Scientist: The target is a DUF4249 family protein from Flavobacterium: MSRFFWVIALFFVLVSCEDQVQFSDPSFQGLKDNVIWRATLIVAVQYPDGSLVMDAYKKNEILTLKTKSTKPQVYSLGVDLINRATFAQEIYAEKTAFSTGTNNGNGQIEITEYDAVNSTITGTFKFNAKNESKDPLASPNVNFQQGVFYQVPLTIIAK

The starting binder is a nanobody: QVQLVETGGGLVQAGGSLRLSCAASGNIYFVYSMGWYRQAPGKQRELVAAITFNGSTNYADSVQGRFTISRDNAKNAVYLQMNSLTPEDTAVYFCNAVAVTSPSERRAHDYWGQGTQVTVSS

Predicted structure:
């Protein structure tokens, strides 16, 4: 009898310790040209037509992901201007942007979870995008691999 | 608390122009996007135009080419230049902002002005 109560008490302590592991902040990261890239600020908006725009910020760099909806599925990149990835940066007061678009770049955004109760979105991304600027100092393209966004809070703009 | 104040509404003849202005004030850390929505009597509120912090714009099809949105990030202000107005543009126009009020806030929230009436007479 007493040994059984001790086992239950230890179980509750272990569960409490695991519950003390703070839910981490939402995350948005990937490999930019094989180098880890982690956002420090993420903003995601669902517009009344159901579309998603998500901006991830790191210093002078902004990664924008757009999808037609928030439905869990794969959204192809490089085929239209509706589903799109854009990477923008400012170097020496010069702005450079790389975008996917109609017959430009390739890749995908995959939404794996849309949590309607907590209004969060989770998924993955990978893409190649070509430089839209003619700056000879800018790279001709950018690559993101192993992109993830985890439990990013949505701002839902109601109809 | 975040406050949005619209100005520039009024009565104008068809073919005329108006410029709407709106500034966000109060406890603001970062204004991600600002925009304009409108609601005509008996209709649902619809997006007119939005602009993000980095300058990306989104326009309703019905206003593309006639309306221009711009923002001043230093003032947290948004402007809507409305040209070639028609009676179908008659509505209450609401300023919108999606903003974060502290560096620790996980979720941005949408904030709304009280609206300004735009009336286009034929």
């Amino acid at each position: 009898m007493s040994r059984f109560f001790w086992v239950i008490a230890l179980f509750f302590v272990l569960v409490s310790c695991e519950d003390q592991v703070q839910f981490s902040d939402p995350s948005f990261q990937g490999l930019k040209d094989n180098v880890i890239w982690r956002a420090t600020l993420i903003v995601a908006v669902q517009y009344p037509d159901g579309s998603l725009v998500m901006d991830a910020y790191k210093k002078n760099e902004i990664l924008t992901l757009k999808t037609k909806s928030t439905k869990p599925q794969v959204y192809s990149l490089g085929v239209d201007l509706i589903n799109r990835a854009t990477f923008a940066q400012e170097i020496y007061a010069e702005k450079t942007a790389f975008s996917t678009g109609t017959n430009n770049g390739n890749g995908q955004i995959e939404i794996t979870e849309y949590d309607a109760v907590n209004s969060t979105i989770t998924g993955t991304f990978k893409f190649n995008a070509k430089n839209e600027s003619k700056d000879p100092l800018a790279s001709p393209n950018v690559n993101f691999q192993q992109g993830v966004f985890y439990q990013v809070p949505l701002t839902i703009i109601a109809k | 608390q975040v406050q949005l104040v619209e100005t520039g509404g009024g009565l104008v003849q068809a073919g005329g122009s108006l410029r709407l202005s709106c500034a966000a004030s109060g406890n603001i850390y970062f204004v991600y996007s600002m925009g304009w929505y409108r609601q005509a009597p008996g209709k649902q509120r619809e997006l007119v135009a939005a602009i993000t912090f980095n300058g990306s714009t989104n326009y309703a099809d019905s206003v593309q080419g006639r309306f221009t949105i711009s923002r001043d990030n230093a003032k947290n202000a948004v402007y809507l230049q409305m040209n070639s107005l028609t009676p179908e543009d008659t509505a209450v126009y609401f300023c919108n902002a999606v903003a974060v009020t502290s560096p620790s806030e996980r979720r941005a929230h949408d904030y709304w002005g009280q609206g300004t009436q735009v009336t286009v007479s034929s």

Where do they meet?

Colleague: Mostly along the target's strands. One patch includes L41, V43, V45, Y47, D55, Y57 and I62, and another runs from P153 to K159, beside N118 and S119. Numbering is sequential along each chain, not an antibody scheme. All structures and binding effects here come from computation, not measurement.

Scientist: The first step is H109Y in CDR3, where histidine only grazes the target's T155. What happens?

Colleague: Predicted binding is improved, and this becomes the incumbent, the design that further substitutions build on. Tyrosine also just grazes T155, so its own contacts don't explain the gain. The effect may be indirect, since the binder's R106 now rests against target P26.

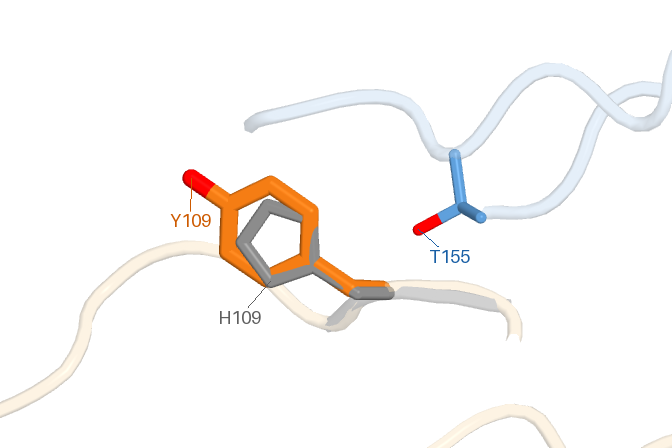
H109Y beside target T155, with the old side chain gray, the new one orange and the target blue. Dashes in these pictures mark polar contacts in a single prediction; the text counts only contacts that most of the models share.

Scientist: What about N54F in CDR2? The asparagine lies against target I62.

Colleague: Predicted affinity falls sharply. Phenylalanine touches target D55, Y57 and I62, and the binder gains contacts elsewhere with Y47 and D55, while its F30 leaves target Y57. The ring may rearrange its surroundings, but the contacts don't account for so large a loss.

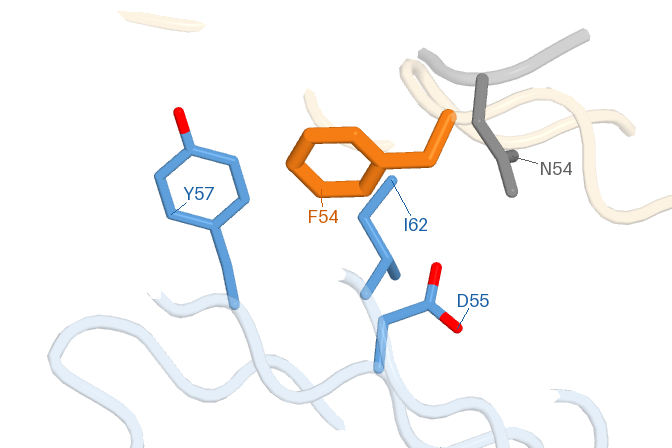
N54F with target D55, Y57 and I62.

Scientist: Next come Y32W, R106M and Y109H. Y32 in CDR1 covers target V43 and V45 and hydrogen-bonds to D55. R106 touches target P26 and forms a salt bridge with D25, and Y109 brushes T155.

Colleague: That ranks lower than the incumbent. Tryptophan keeps the bond to D55 and also reaches target V53 and Y57, while methionine keeps P26 but cannot pair with D25. Losing that charge pair or undoing the earlier gain could be responsible, though the step doesn't separate them from the larger ring.

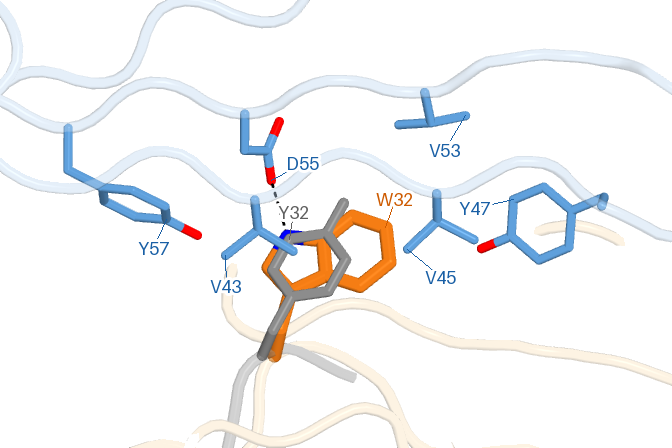
Y32W among target V43, V45, V53, D55 and Y57.

Scientist: And F30I, N54F and V98I together? On the target, F30 touches L41 and Y57, N54 touches I62, and V98 touches V45 and T155.

Colleague: They are predicted to destabilize the complex greatly. I30 has no steady contact, F54 meets target Y57, I62 and E90, and I98 trades T155 for I157. The binder's Y32 also loses V45. Thinner packing by CDR1 may contribute, but N54F is already costly alone in this background.

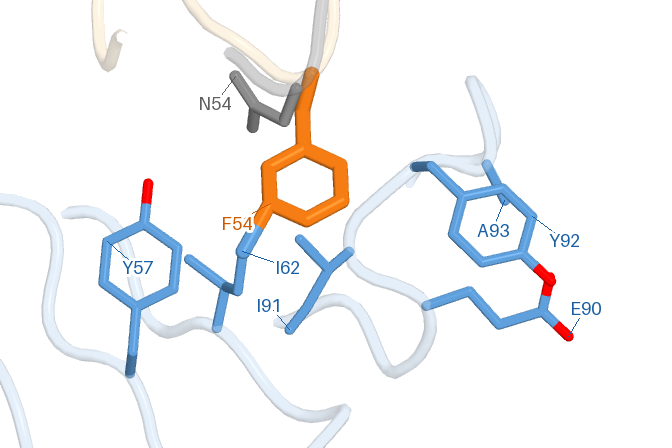
N54F near target Y57, I62 and E90.

Scientist: How do R107S, Y109P and D110N fare? R107 hydrogen-bonds to the target backbone at N118, S119 and L154 and lies against P153. D110 contacts target T155, which Y109 skims.

Colleague: The variant is far inferior by the score, and it cannot be placed reliably on the target. Serine is probably too short to replace arginine's backbone bonds, and proline could distort the loop, but no single substitution can be blamed.

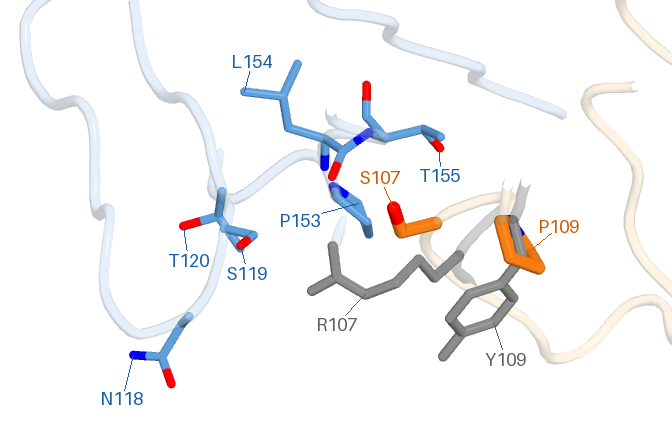
R107S and Y109P, laid onto the earlier design's pose, with target N118, S119, P153, L154 and T155.

Scientist: Then N58I, V100Y and D110P. Neither N58 nor V100 has a steady partner, and D110 sits against target T155.

Colleague: Predicted affinity rises, and all three are carried forward. I58 settles on target Y47, Y100 on V43, and P110 stays on T155. The binder's S33 and A50 also engage Y47 and its V98 reaches I157, although F30 loses its contacts and R106 its salt bridge. Covering more nonpolar surface plausibly outweighs those losses, and proline may stiffen CDR3.

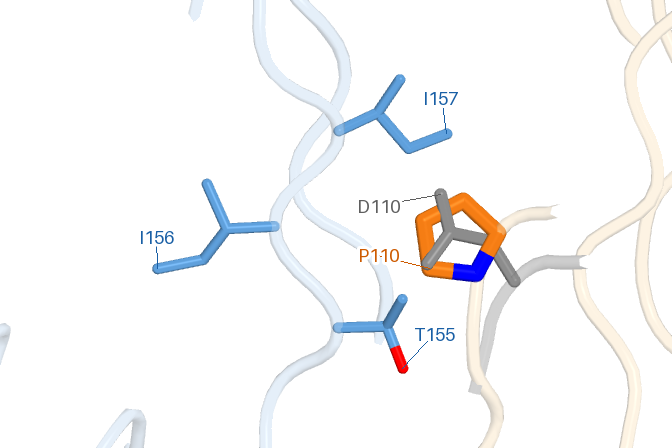
D110P beside target T155, I156 and I157.

Scientist: What does N54F do in this incumbent? Here the asparagine touches target I62 and hydrogen-bonds to D55 and Y57.

Colleague: Predicted binding is essentially unchanged, so asparagine stays. The ring lies against the same target residues without the hydrogen bonds, and binder S33 loses its bond to Y47. Packing may roughly repay the polar losses. Given its earlier cost, this substitution evidently depends on the rest of the binder.

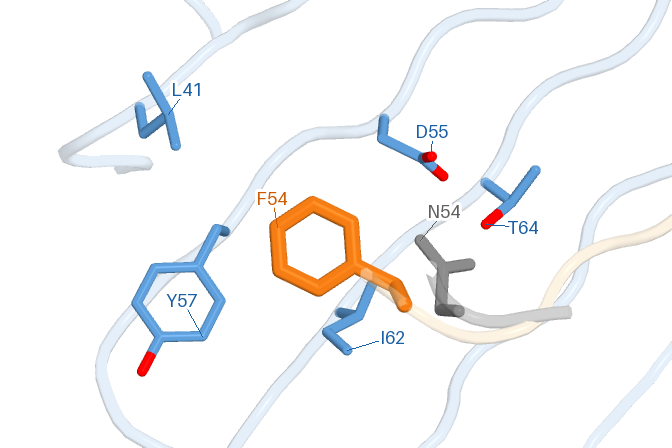
N54F with target L41, D55, Y57, I62 and T64.

Scientist: Take Y32H alone. The tyrosine rests on target V43, V45 and D55, with a hydrogen bond to the aspartate.

Colleague: It ranks lower. Histidine bonds to both D55 and Y57 of the target but no longer reaches V45, and contacts elsewhere with Y47 and I157 slip. An extra polar bond seems a poor exchange for a larger ring over the valines.

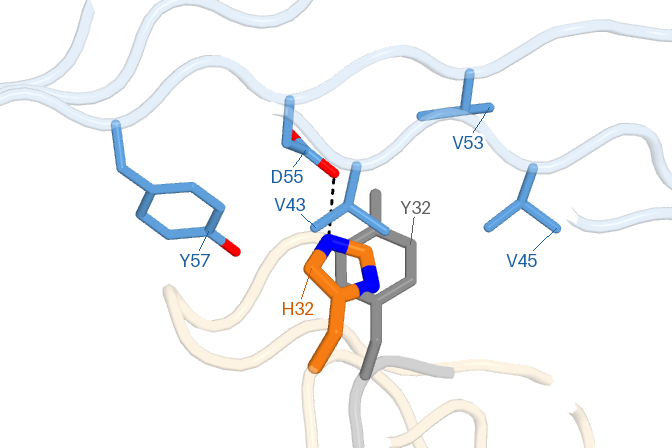
Y32H among target V43, V45, D55 and Y57.

Scientist: Suppose Y32F comes with S33F and A50Y. Y32 has those same contacts, while S33 hydrogen-bonds to target Y47 and A50 nestles against it.

Colleague: Predicted binding is greatly reduced, and no dependable arrangement of the complex emerges. Two large rings replacing small side chains could crowd Y47, and F32 lacks the hydroxyl for bonding to D55. Both explanations are inferences from chemistry.

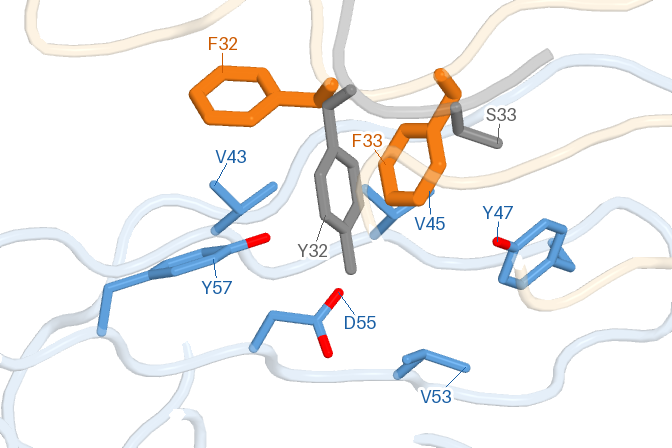
Y32F and S33F with target V43, V45, Y47 and D55.

Scientist: What of Y100L, T101K and Y109D? Y100 leans on target V43, T101 has no steady contact, and Y109 brushes T155.

Colleague: The variant ranks about level, and the incumbent stands. Leucine only skims target L41 and V43, lysine finds no partner, and aspartate stays marginal at T155. Meanwhile binder F30 regains L41 and Y57, and binder L47 meets P48, which may offset the lighter contact at position 100.

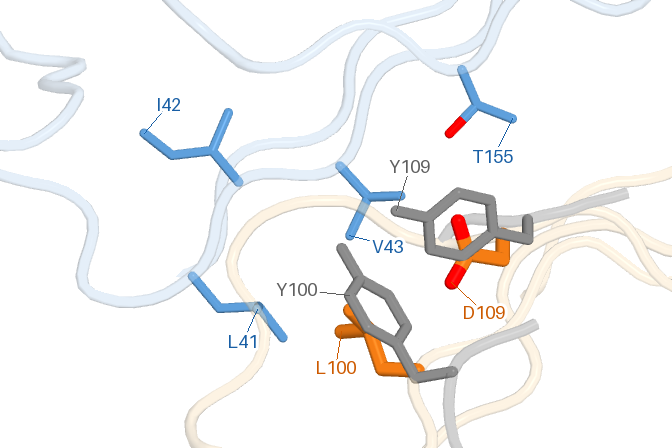
Y100L and Y109D with target L41, I42, V43 and T155.

Scientist: Now A50R, R107A and P110W. On the target, A50 touches Y47, P110 touches T155, and R107 lies along P153 while bonding to the backbone of N118, S119 and L154.

Colleague: Predicted affinity falls steeply, with no trustworthy binding pose. Alanine cannot make arginine's side-chain bonds, and the two bulkier residues may clash. Both steps that remove R107 lose the pose, which suggests an anchor, although neither changes it alone.

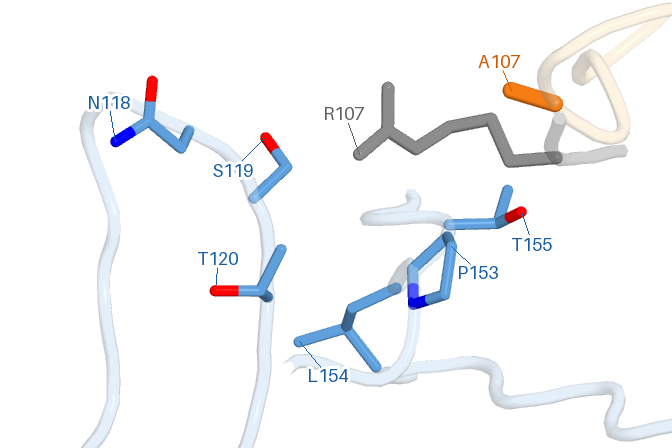
R107A, laid onto the earlier design's pose, with target N118, S119, P153 and L154.

Scientist: Consider T52R, N54Y and A99L. T52 hardly reaches target Y47, V53 and D55. N54 bonds to target D55 and Y57 and touches I62, and A99 has no steady contact.

Colleague: These are predicted to stabilize the complex, giving a new incumbent. R52 lies along target V53 and forms a salt bridge with D55, Y54 keeps I62, and L99 finds no partner. The binder gains contacts with target L41, Y57 and K159 and loses some with Y47 and T155. Arginine plausibly suits this spot, offering a hydrocarbon stem to the valine and a charge to the aspartate, but its share isn't isolated.

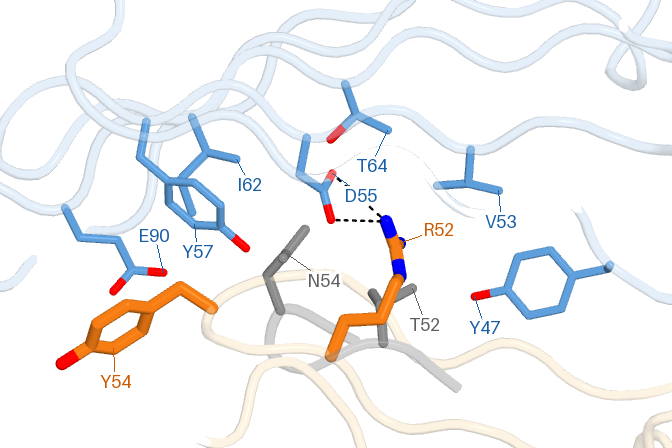
N54Y and T52R with target V53, D55, Y57 and I62.

Scientist: What if the aromatics are exchanged, with F30Y, Y32F and Y100F? F30 touches target L41 and Y100 touches V43. Y32 contacts target V43, V45 and Y57 and bonds to D55.

Colleague: That ranks far lower. Y30 adds a hydrogen bond to target Y57 and F100 adds contact with L41, but F32 loses both Y57 and the D55 bond. Binder L47 and F53 also come away from the target. The missing hydroxyl at position 32 is a reasonable suspect, though the other changes may matter too.

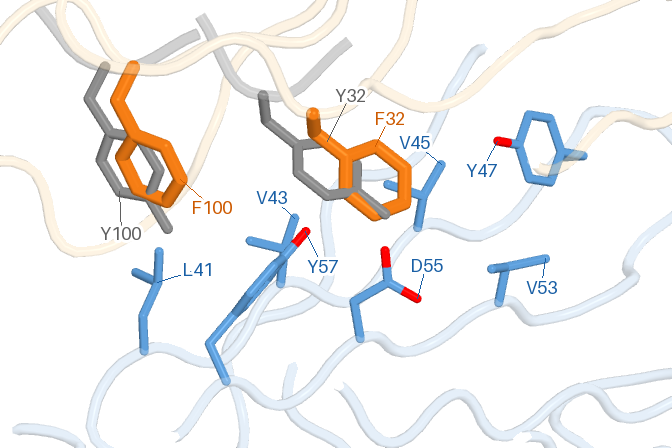
Y32F and Y100F with target L41, V43, V45, D55 and Y57.

Scientist: And Y54F, I58K and Y109Q? Their present target partners are I62, Y47 and, faintly, T155.

Colleague: Predicted binding is reduced. F54 keeps I62 and picks up target Y57 as binder F53 loses it. K58 still lies on Y47, and Q109 remains peripheral. A charge beside that ring may be less favorable than isoleucine, or the tyrosine at 109 may be missed. The contacts don't settle it.

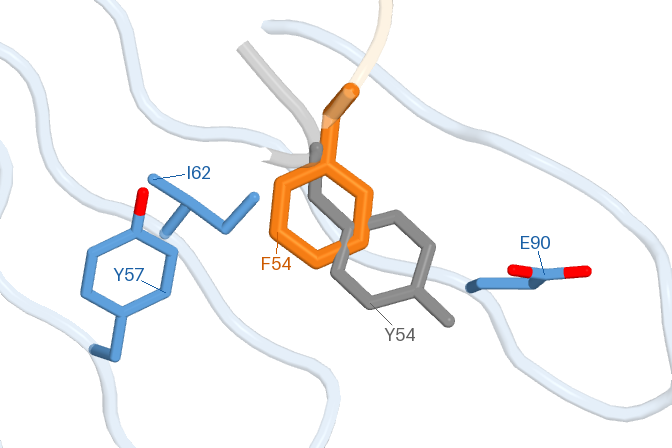
Y54F beside target Y57, I62 and E90.

Scientist: How about I58L alone, where isoleucine rests on target Y47?

Colleague: It is neither superior nor inferior by the score, so I58 is retained. Leucine meets the same ring, suggesting that either branched hydrocarbon shape serves here.

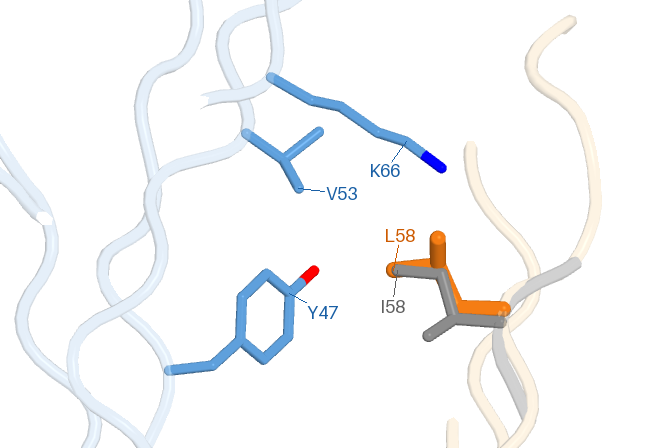
I58L with target Y47, V53 and K66.

Scientist: And Y100S, replacing the ring that sits on target V43?

Colleague: It is predicted to destabilize the complex severely. Serine makes no steady contact, and binder Y32 gains target L41 while losing V45 and D55, hydrogen bond included. A bulky residue at 100 may therefore both cover V43 and hold Y32 in place, which would fit leucine being tolerated earlier.

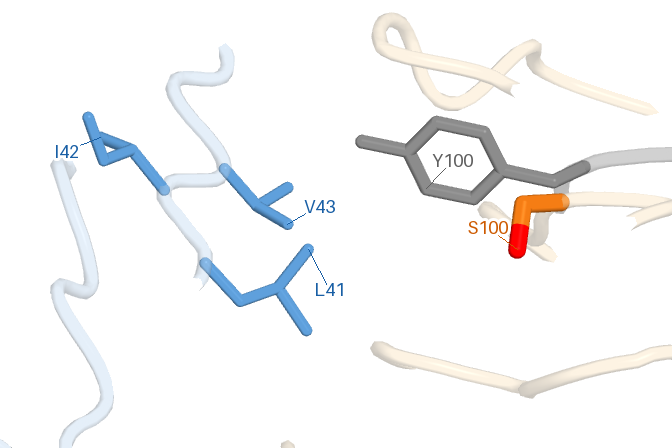
Y100S beside target L41, I42 and V43.

Scientist: What follows from F53E, Y100V and A108N? F53 lies on target Y57, Y100 on V43, and the backbone of A108 hydrogen-bonds to T155.

Colleague: The variant is inferior by the score. Glutamate scarcely reaches Y57, valine has no steady contact, and binder Y32 loses Y57 too. N108 keeps the backbone bond and touches V43, but that apparently doesn't make up for the missing rings.

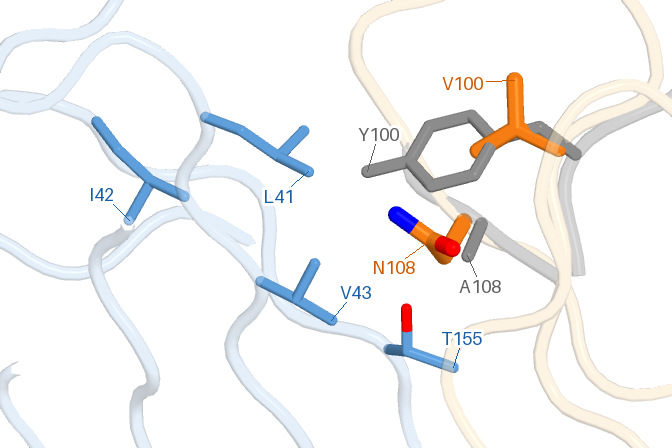
A108N and Y100V with target L41, I42, V43 and T155.

Scientist: And Y54W, where tyrosine contacts target I62?

Colleague: Predicted binding is about unchanged, and tyrosine stays. Tryptophan likewise touches I62 alone, so its extra surface seems to add little.

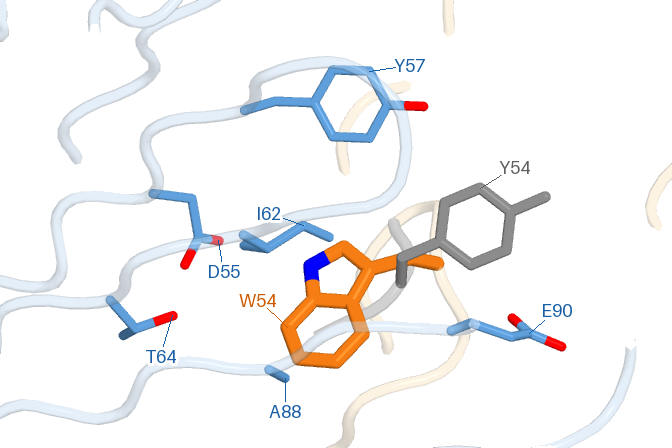
Y54W with target D55, Y57, I62 and E90.

Scientist: Which design is best overall?

Colleague: The incumbent carrying T52R, N54Y, N58I, A99L, V100Y, H109Y and D110P, which ranks far higher than the start. Its sequence is: QVQLVETGGGLVQAGGSLRLSCAASGNIYFVYSMGWYRQAPGKQRELVAAIRFYGSTIYADSVQGRFTISRDNAKNAVYLQMNSLTPEDTAVYFCNAVLYTSPSERRAYPYWGQGTQVTVSS

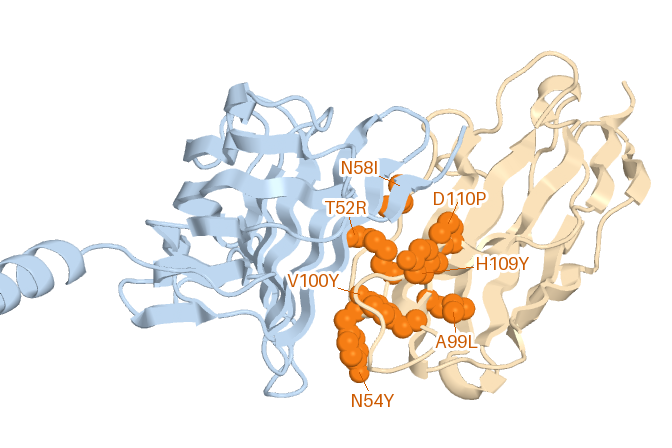
The whole final complex, with the target pale blue, the binder pale orange and side chains that differ from the start as orange spheres.

Scientist: So what does this target want from a binder?

Colleague: The predictions favor nonpolar cover over its strands, secured by well-placed polar bonds. That means tyrosine at binder position 32, spanning target V43 and V45 while bonding to D55, supported by a bulky residue at 100. They also favor arginine at 107 to reach the target backbone, next to the backbone bond from binder A108 to target T155.

In CDR2, the preferred combination has R52 paired with target D55, F53 on Y57, and isoleucine or leucine at 58 on Y47. Position 54 accepts tyrosine or tryptophan against I62 in that setting, though a ring there can be costly in another. Tyrosine is favored over histidine at 109 despite its slight contact, and the binder's framework residues Y37 and W112 cover target I157.

The predictions argue against a small polar residue at 100 and against histidine at 32. Less directly, because those substitutions come in groups, they discourage other replacements of Y32, removing R107, and putting large side chains at binder positions 33 and 50, beside the target's Y47.